Designing a minibinder for a TIGR00725 family protein

The target is a TIGR00725 family protein from Actinomycetes.

Target sequence: MGPGDATREESATARRVGTLLAGHGAVVVCGGLGGVMEAACEGARHAGGTTVGLLPGTDRDAGNAFLSVAVATALGELRNGLIVSTSDAVIAVGGSWGTLSEVALAMRAGKPAVVVHGWEVLGPRAGDGPLRTPSPDEAVDAVLDAVRNRPR

Starting binder sequence: DDDVKIYFVTAIYDPDKKYYSVEVKTNKGSVIFRVDEKIKDVRVFRSLVIILAENKLYIYDLKNKNSVKVKLSN

Structure prediction before any mutation:
């Protein structure tokens, strides 16, 4: 299990998530850079969906090629707060400290958060962590169901 | 068909009420969004209006008002 294999699996998963979200009319919001973000935007755009990237710097052209809209926030890493607060839900693909921070922000805000192929996040009580699903299909279904059932 | 087309977007500060109004002119009429903080940028894409303010980001889909916005975590 080298980094390349995990990256390929994560990219395929992210691409599938993007495709499925676009198929349900959801807007993909991300940091607008490469890797998982680019794969998700690619999947969404290929399915006719809309992708919005909130870039950390001042250059709108610094984003990946699959963004429908690029916003230069000039906030660096602080832009993740804007992305989470703007979103109705979070799907996390893969495990990293950045993924953990975004999942934590979503959980603290009371927003649906689902993890696919990521770190297991345990709270102080059983069931306090984000929902984990084994596939992108289940993750998309779970977040859409949760958003549609949320009060308000 | 029923597609929303955005013709132009204007963001105007109202000094009397101390907020910004973002007016969006479309083929289906005008829509006005009130933003109670300084606006840093406004972007449009098809039927989407994106407003970056100092403390919030607003994403409005004028065609599908119930559109879900999903953050894909990296």
């Amino acid at each position: 299990m080298g980094p390349g294999d995990a990256t390929r699996e994560e990219s395929a998963t992210a691409r599938r998530v993007g495709t499925l979200l676009a198929g349900h009319g959801a807007v993909v919001v991300c940091g607008g850079l490469g890797g998982v973000m680019e794969a998700a935007c690619e999947g969404a755009r290929h399915a006719g969906g809309t992708t919005v990237g909130l870039l950390p710097g001042t250059d709108r052209d610094a984003g990946n090629a699959f963004l429908s809209v690029a916003v230069a926030t000039a906030l660096g890493e602080l832009r993740n707060g804007l992305i989470v607060s703007t979103s109705d839900a979070v799907i996390a693909v893969g495990g990293s400290w950045g993924t953990l921070s975004e999942v934590a922000l979503a959980m603290r805000a009371g927003k649906p958060a689902v993890v696919v192929h990521g770190w297991e996040v345990l709270g102080p009580r059983a069931g306090d962590g984000p929902l984990r699903t084994p596939s992108p299909d289940e993750a998309v279904d779970a977040v859409l169901d949760a958003v549609r059932n949320r009060p308000r | 068909d029923d597609d929303v087309k955005i013709y132009f977007v204007t963001a105007i500060y109202d000094p009397d009420k101390k907020y910004y109004s973002v007016e969006v002119k479309t083929n289906k009429g005008s829509v006005i969004f009130r933003v109670d903080e300084k606006i840093k940028d406004v972007r449009v894409f098809r039927s989407l209006v994106i407003i970056l303010a100092e403390n919030k980001l607003y994403i409005y889909d004028l065609k599908n008002k119930n559109s879900v916005k999903v953050k894909l975590s990296n």

All structures and binding effects here are computed predictions that experiments have yet to test.

What happens when the starting binder, the initial reference, receives isoleucine in place of Arg43 and glutamate in place of Lys56? The variant ranks lower and is dropped. These substitutions remove positive charge from the fourth and sixth strands, but neither design has a reliably modelled position on the target, so contacts cannot explain the result.

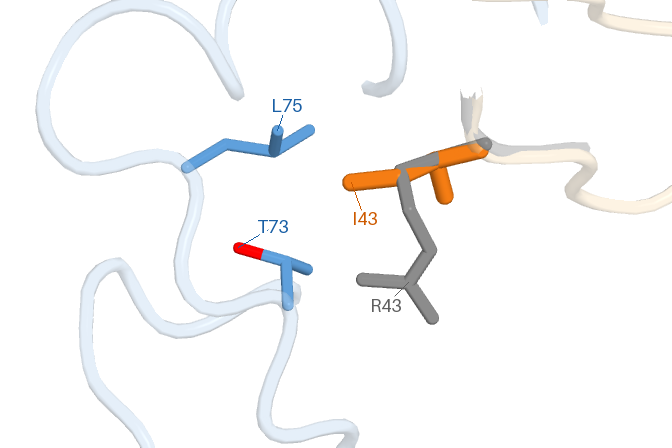
Isoleucine in place of binder Arg43 near target Thr73 and Leu75, with the old binder laid onto the new pose, the old side chain gray, the new one orange and target residues blue. The close-ups each come from a single predicted structure, whose polar contacts are dashed; the text goes by what most predictions agree on, which may be fewer bonds.

How does the binder fare with tryptophan in place of Phe45 and asparagine in place of Lys69? It is expected to be a weaker binder, so the reference stays. The fourth strand gains a larger aromatic ring and the seventh loses a charge, with the binding geometry still uncertain.

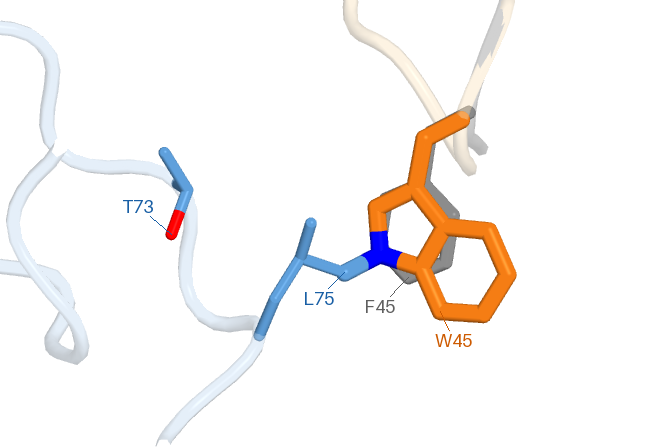
Tryptophan in place of binder Phe45 near target Thr73 and Leu75, with the old binder overlaid on the new pose.

What does glutamate in place of binder Lys56 do alone? It is predicted to be deleterious and is discarded. This charge reversal could account for some of the first step's loss, though there are no trustworthy contacts to say why.

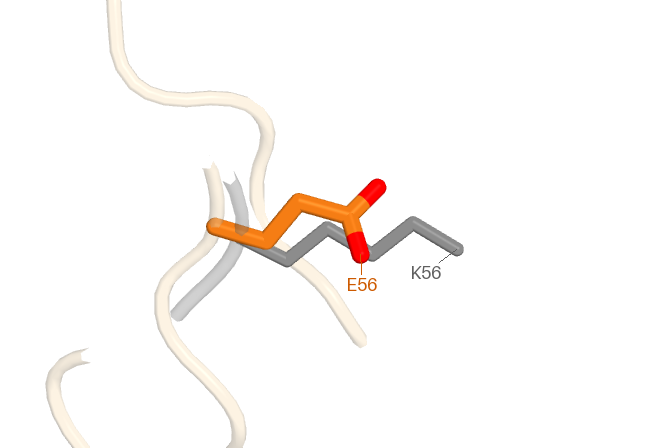
Glutamate in place of binder Lys56, with the old binder overlaid on the new pose and no target residue close enough to draw.

What follows from asparagine in place of Lys40 and alanine in place of Leu57 in the binder? The pair ranks lower and is not kept. The fourth strand loses a charge and the sixth most of a hydrophobic side chain, but their effects cannot be separated or tied to an interface.

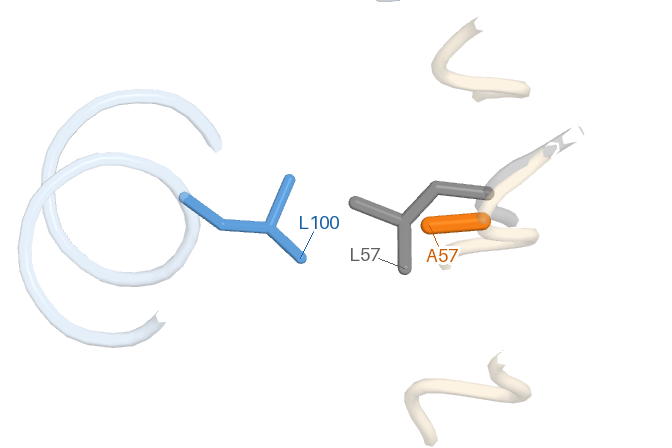
Alanine in place of binder Leu57 near target Leu100, with the old binder overlaid on the new pose.

How do glutamate in place of Asp41 and isoleucine in place of Leu57 affect the binder? The design is inferior by the score and is set aside. Both substitutions, on the fourth and sixth strands, preserve chemical character while changing shape. The model still cannot place the binder with confidence.

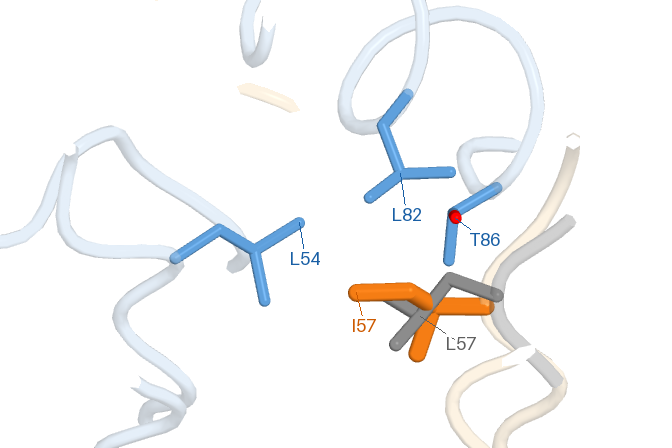
Isoleucine in place of binder Leu57, with target Leu54, Leu82 and Thr86.

What is the effect of glutamine in place of Asn74, in the binder's terminal loop? It is predicted to be neutral, and the reference stands. The amide simply reaches a little farther, and the pose remains unsettled.

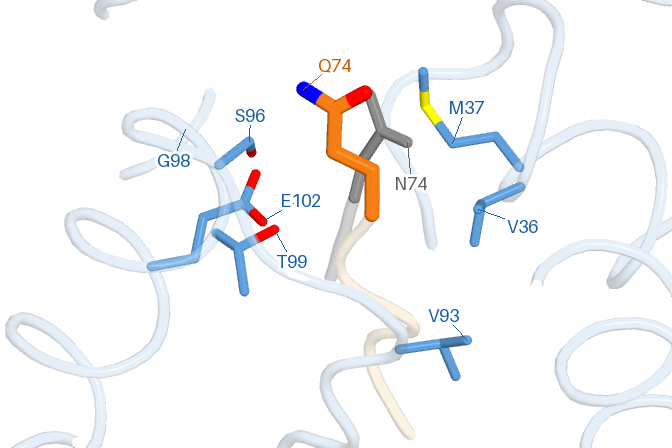
Glutamine in place of binder Asn74, with target residues including Val36, Met37 and Thr99.

What about alanine in place of Leu52, on the binder's fifth strand? The variant is predicted to bind more weakly and is dropped. Lost hydrophobic surface might affect either the fold or the interface, and the uncertain pose cannot distinguish them.

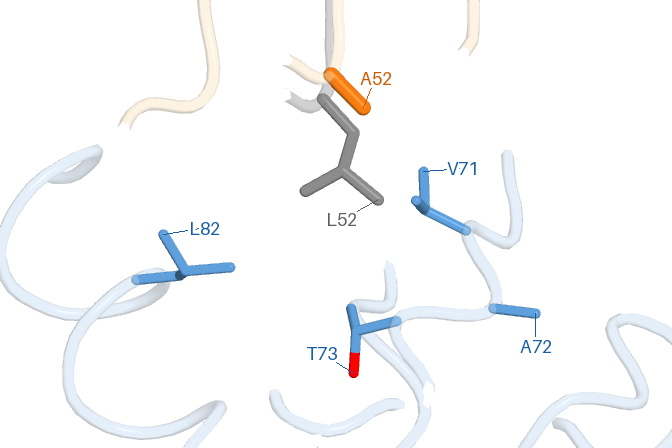
Alanine in place of binder Leu52, with target Val71, Ala72, Thr73 and Leu82.

How does the binder respond to glutamate in place of Lys69? It ranks lower, so lysine stays. The substitution reverses a charge on the seventh strand, but no dependable contacts explain the decline.

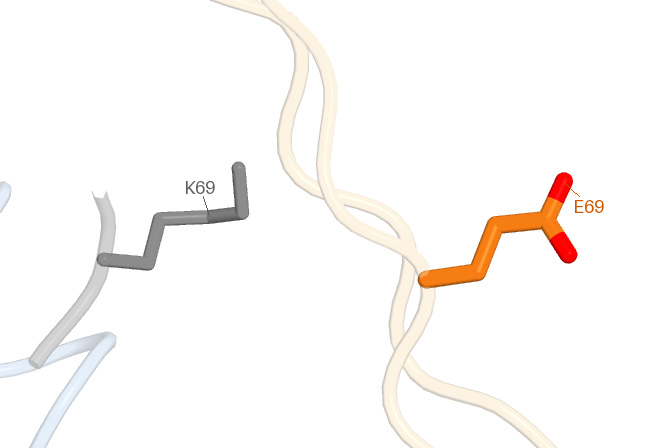
Glutamate in place of binder Lys69, with the old binder overlaid on the new pose and no target residue within drawing range.

What comes of lysine in place of Leu48 and alanine in place of Val70 in the binder? Together they are predicted to be deleterious, and neither is kept. They make the fifth and seventh strands less hydrophobic, and the docking remains too doubtful to identify a cause.

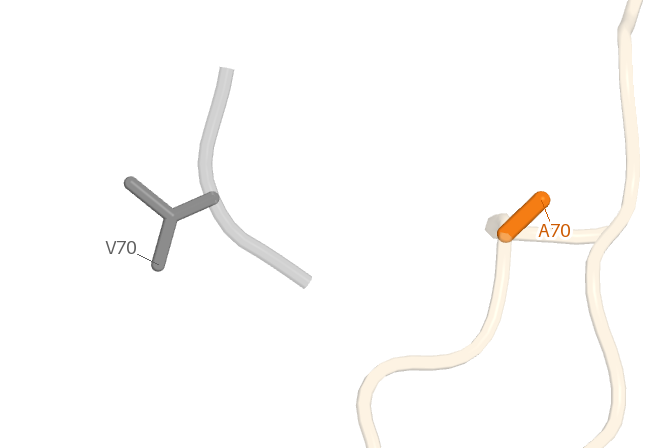
Alanine in place of binder Val70, with the old binder overlaid on the new pose and no target residue near enough to show.

What does leucine in place of binder Lys40 do? The design ranks about level with the reference, which is retained. Exchanging charge for hydrophobicity on the fourth strand leaves the binder's placement unresolved.

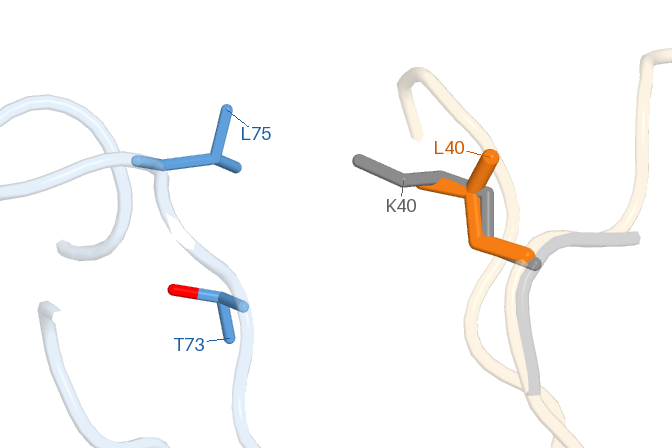
Leucine in place of binder Lys40, with target Thr73 and Leu75.

What happens with alanine in place of Lys71, on the binder's seventh strand? The design is expected to be a far stronger binder and becomes the reference. A credible pose now appears, in which Ala71 makes backbone-to-backbone hydrogen bonds with target Ala89 and Ile91 and rests against target Val90. This is the pattern of neighboring strands in a sheet. A long, charged lysine would plausibly be hard to bury among these nonpolar residues, whereas a methyl group lets the backbones meet.

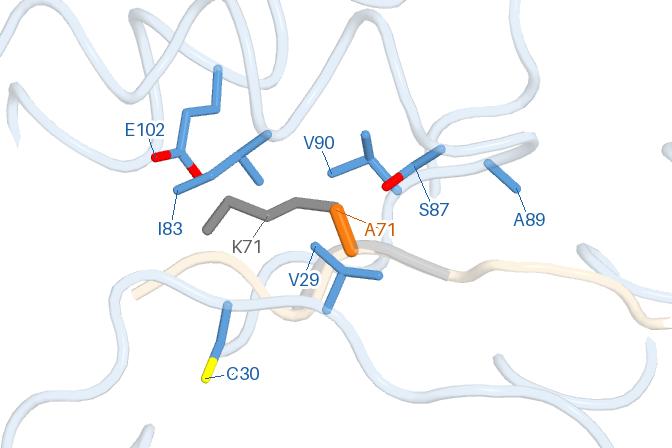
Alanine in place of binder Lys71, with target residues including Val29, Ala89 and Val90.

How does this binder fare with isoleucine in place of Val68 and serine in place of Asn74? It ranks higher, and both substitutions carry forward. On the seventh strand, Ile68 keeps valine's backbone bonding to target Val27 and its packing with target Asp88, Leu144 and Val147, and also reaches target Arg148. Ser74 lies against target Val36, as asparagine did, while binder Leu72 loses contact with target Ile91. Isoleucine's extra carbon may fill the site better, but this step cannot assign the gain to either substitution.

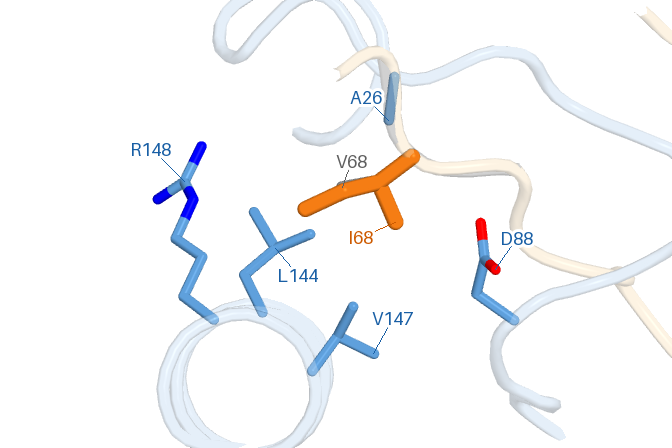
Isoleucine in place of binder Val68, with target Ala26, Asp88, Leu144, Val147 and Arg148.

What is the result of arginine in place of Leu57, on the binder's sixth strand? The variant is predicted to bind much more weakly and is discarded. Leucine packs against target Leu54, Val71 and Thr86. Arginine trades Val71 for Leu82 and keeps the backbone hydrogen bond to Thr86. Elsewhere, binder Ile59 and Lys69 gain packing, but the salt bridge from binder Asp41 to target Arg60 disappears, as do contacts of binder Arg43 with target Val69 and binder Phe45 with target Thr50. A charge in this largely hydrophobic patch probably unsettles the surrounding interface.

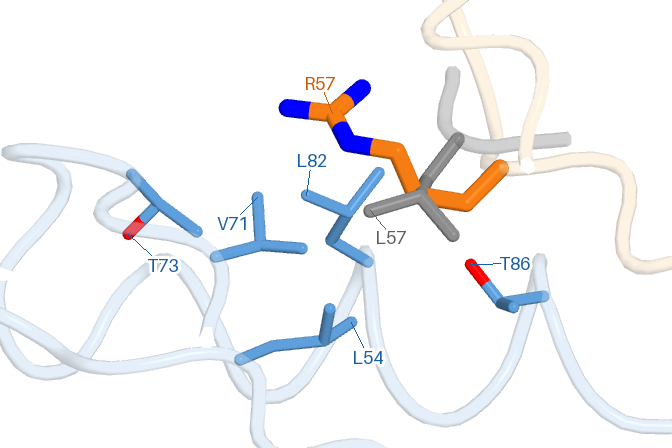
Arginine in place of binder Leu57, with target Leu54, Val71, Thr73, Leu82 and Thr86.

What do leucine in place of Phe45 and valine in place of Ile59 do to the binder? The design is inferior by the score, so the reference holds. Leu45 retains the ring's contacts with target Ser68 and Val69 but no longer reaches target Thr50. On the sixth strand, isoleucine packs against target Val52, whereas the shorter valine only grazes target Thr86. Reduced packing is a plausible cause, though either substitution could be responsible.

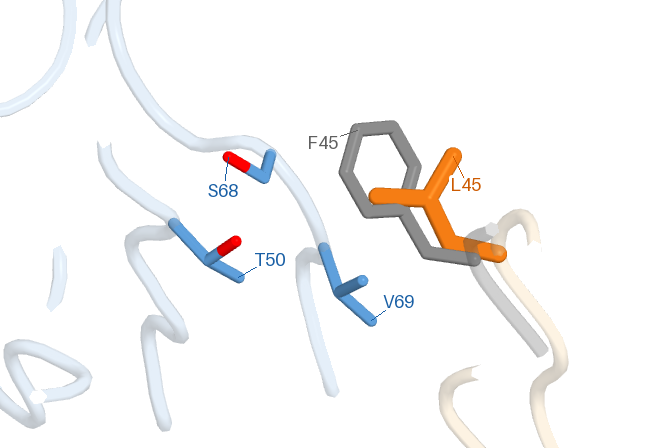
Leucine in place of binder Phe45, with target Thr50, Ser68 and Val69.

And what of histidine in place of binder Phe45? It is predicted to be neutral and is not adopted at this step. Like leucine, histidine keeps target Ser68 and Val69 and loses Thr50. That contact therefore seems dispensable, so the previous decline more likely reflects Val59 or the loss of a flat ring at position 45.

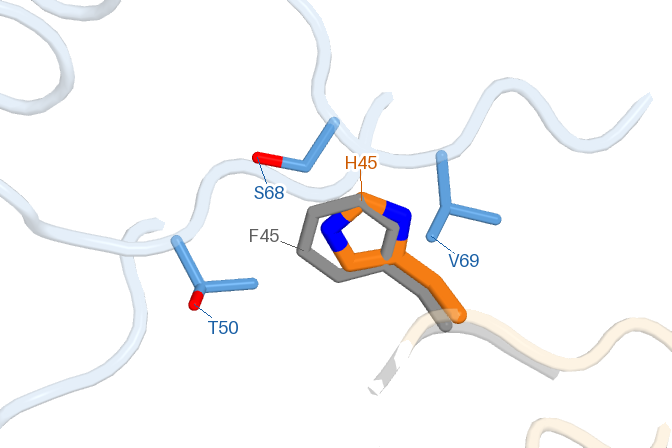
Histidine in place of binder Phe45, with target Thr50, Ser68 and Val69.

How do arginine in place of Lys56 and aspartate in place of Tyr58 affect the binder? It ranks lower, and both are dropped. Before and after, these sixth-strand positions only brush target Leu82 and Thr86, respectively. Binder Lys40 and Ser74 gain hydrogen bonds to target Thr73 and Thr99, but binder Leu57 loses target Val71. Changing its neighbors may disturb that leucine's fit, although the contacts give no firm explanation.

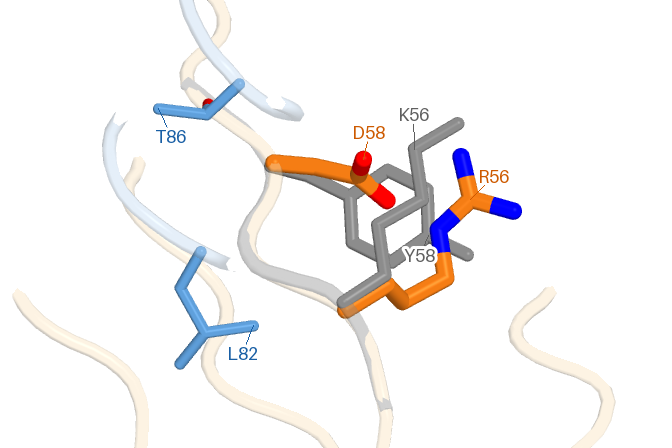
Arginine in place of binder Lys56 and aspartate in place of binder Tyr58, with target Leu82 and Thr86.

What happens when the binder takes histidine in place of Phe45 and phenylalanine in place of Leu57? It is predicted to bind more tightly and becomes the reference. His45 again touches target Ser68 and Val69 without Thr50. Phe57 preserves leucine's packing with target Leu54, Val71 and Thr86 and the backbone hydrogen bond to Thr86, while extending to target Val52 and Leu82. Binder Leu52 also gains contact with target Thr73. Because histidine alone is neutral, the likely source of the gain is Phe57, whose broad nonpolar ring can cover more of this patch.

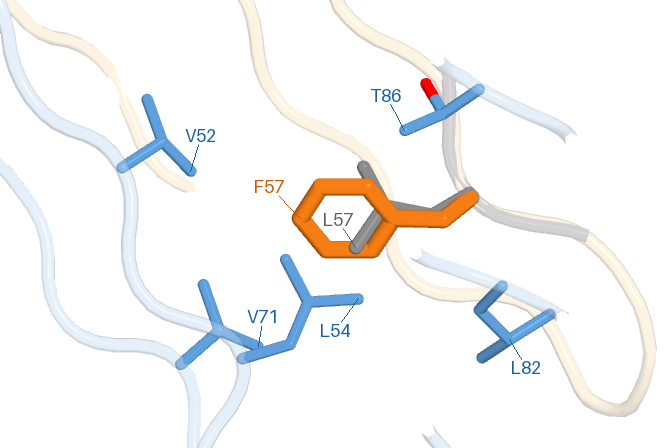
Phenylalanine in place of binder Leu57, with target Val52, Leu54, Val71, Leu82 and Thr86.

What does glycine in place of Ser73, on the binder's seventh strand, do? The ranking is essentially unchanged, and serine stays. Serine pairs its backbone with target Ile91 and Val93, packs against target Ala92 and Glu102, and hydrogen-bonds to Glu102. Glycine has only glancing contacts with target Val36, Ile91, Val93, Thr99 and Glu102. The contacts do not explain why this costs so little, but they caution against treating every modelled hydrogen bond as essential.

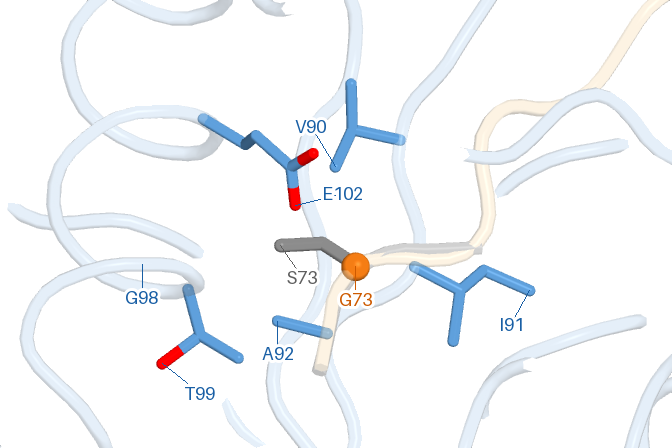
Glycine in place of binder Ser73, with target residues including Ile91, Ala92 and Glu102.

The best design overall carries His45, Phe57, Ile68, Ala71 and Ser74. It ranks far higher than the start and has a confidently predicted interface.

Final binder sequence: DDDVKIYFVTAIYDPDKKYYSVEVKTNKGSVIFRVDEKIKDVRVHRSLVIILAENKFYIYDLKNKNSIKVALSS

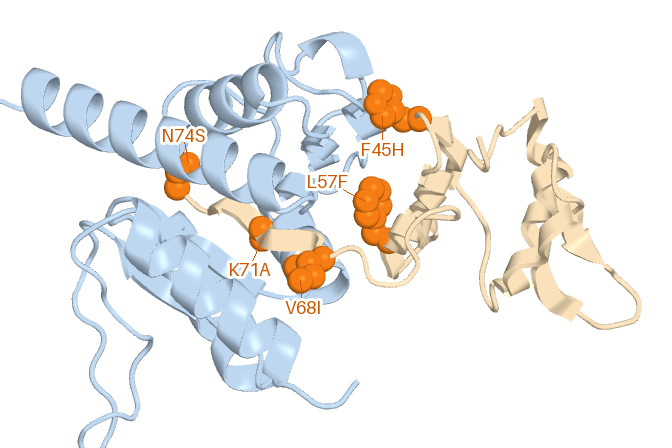
The final complex, with the target pale blue, the binder pale orange and side chains that differ from the start as orange spheres.

What does this target want from a binder? Above all, the predictions favor a strand, binder residues 68 to 73, that pairs its backbone with target Val27 and Val29 on one side and target Asp88 to Val93 on the other. A small nonpolar residue suits position 71 far better than lysine. Hydrophobic side chains fit at 68, against target Leu144 and Val147, at 70, against target Leu21 and Ile91, and at 72, against target Ala40.

The predictions also favor hydrophobic cover for the target patch of Val52, Leu54, Val71 and Leu82, with phenylalanine at binder position 57 and Ile50, Leu52 and Ile59 alongside. Modelled salt bridges join binder Asp41 to target Arg60 and binder Lys69 to target Asp88, though neither is tested alone in this pose. There is latitude at binder position 45, which accepts phenylalanine or histidine, and at 73, which accepts serine or glycine. The clearest thing to avoid is a long, positively charged side chain at binder position 57 or 71, where the target offers mainly nonpolar surface.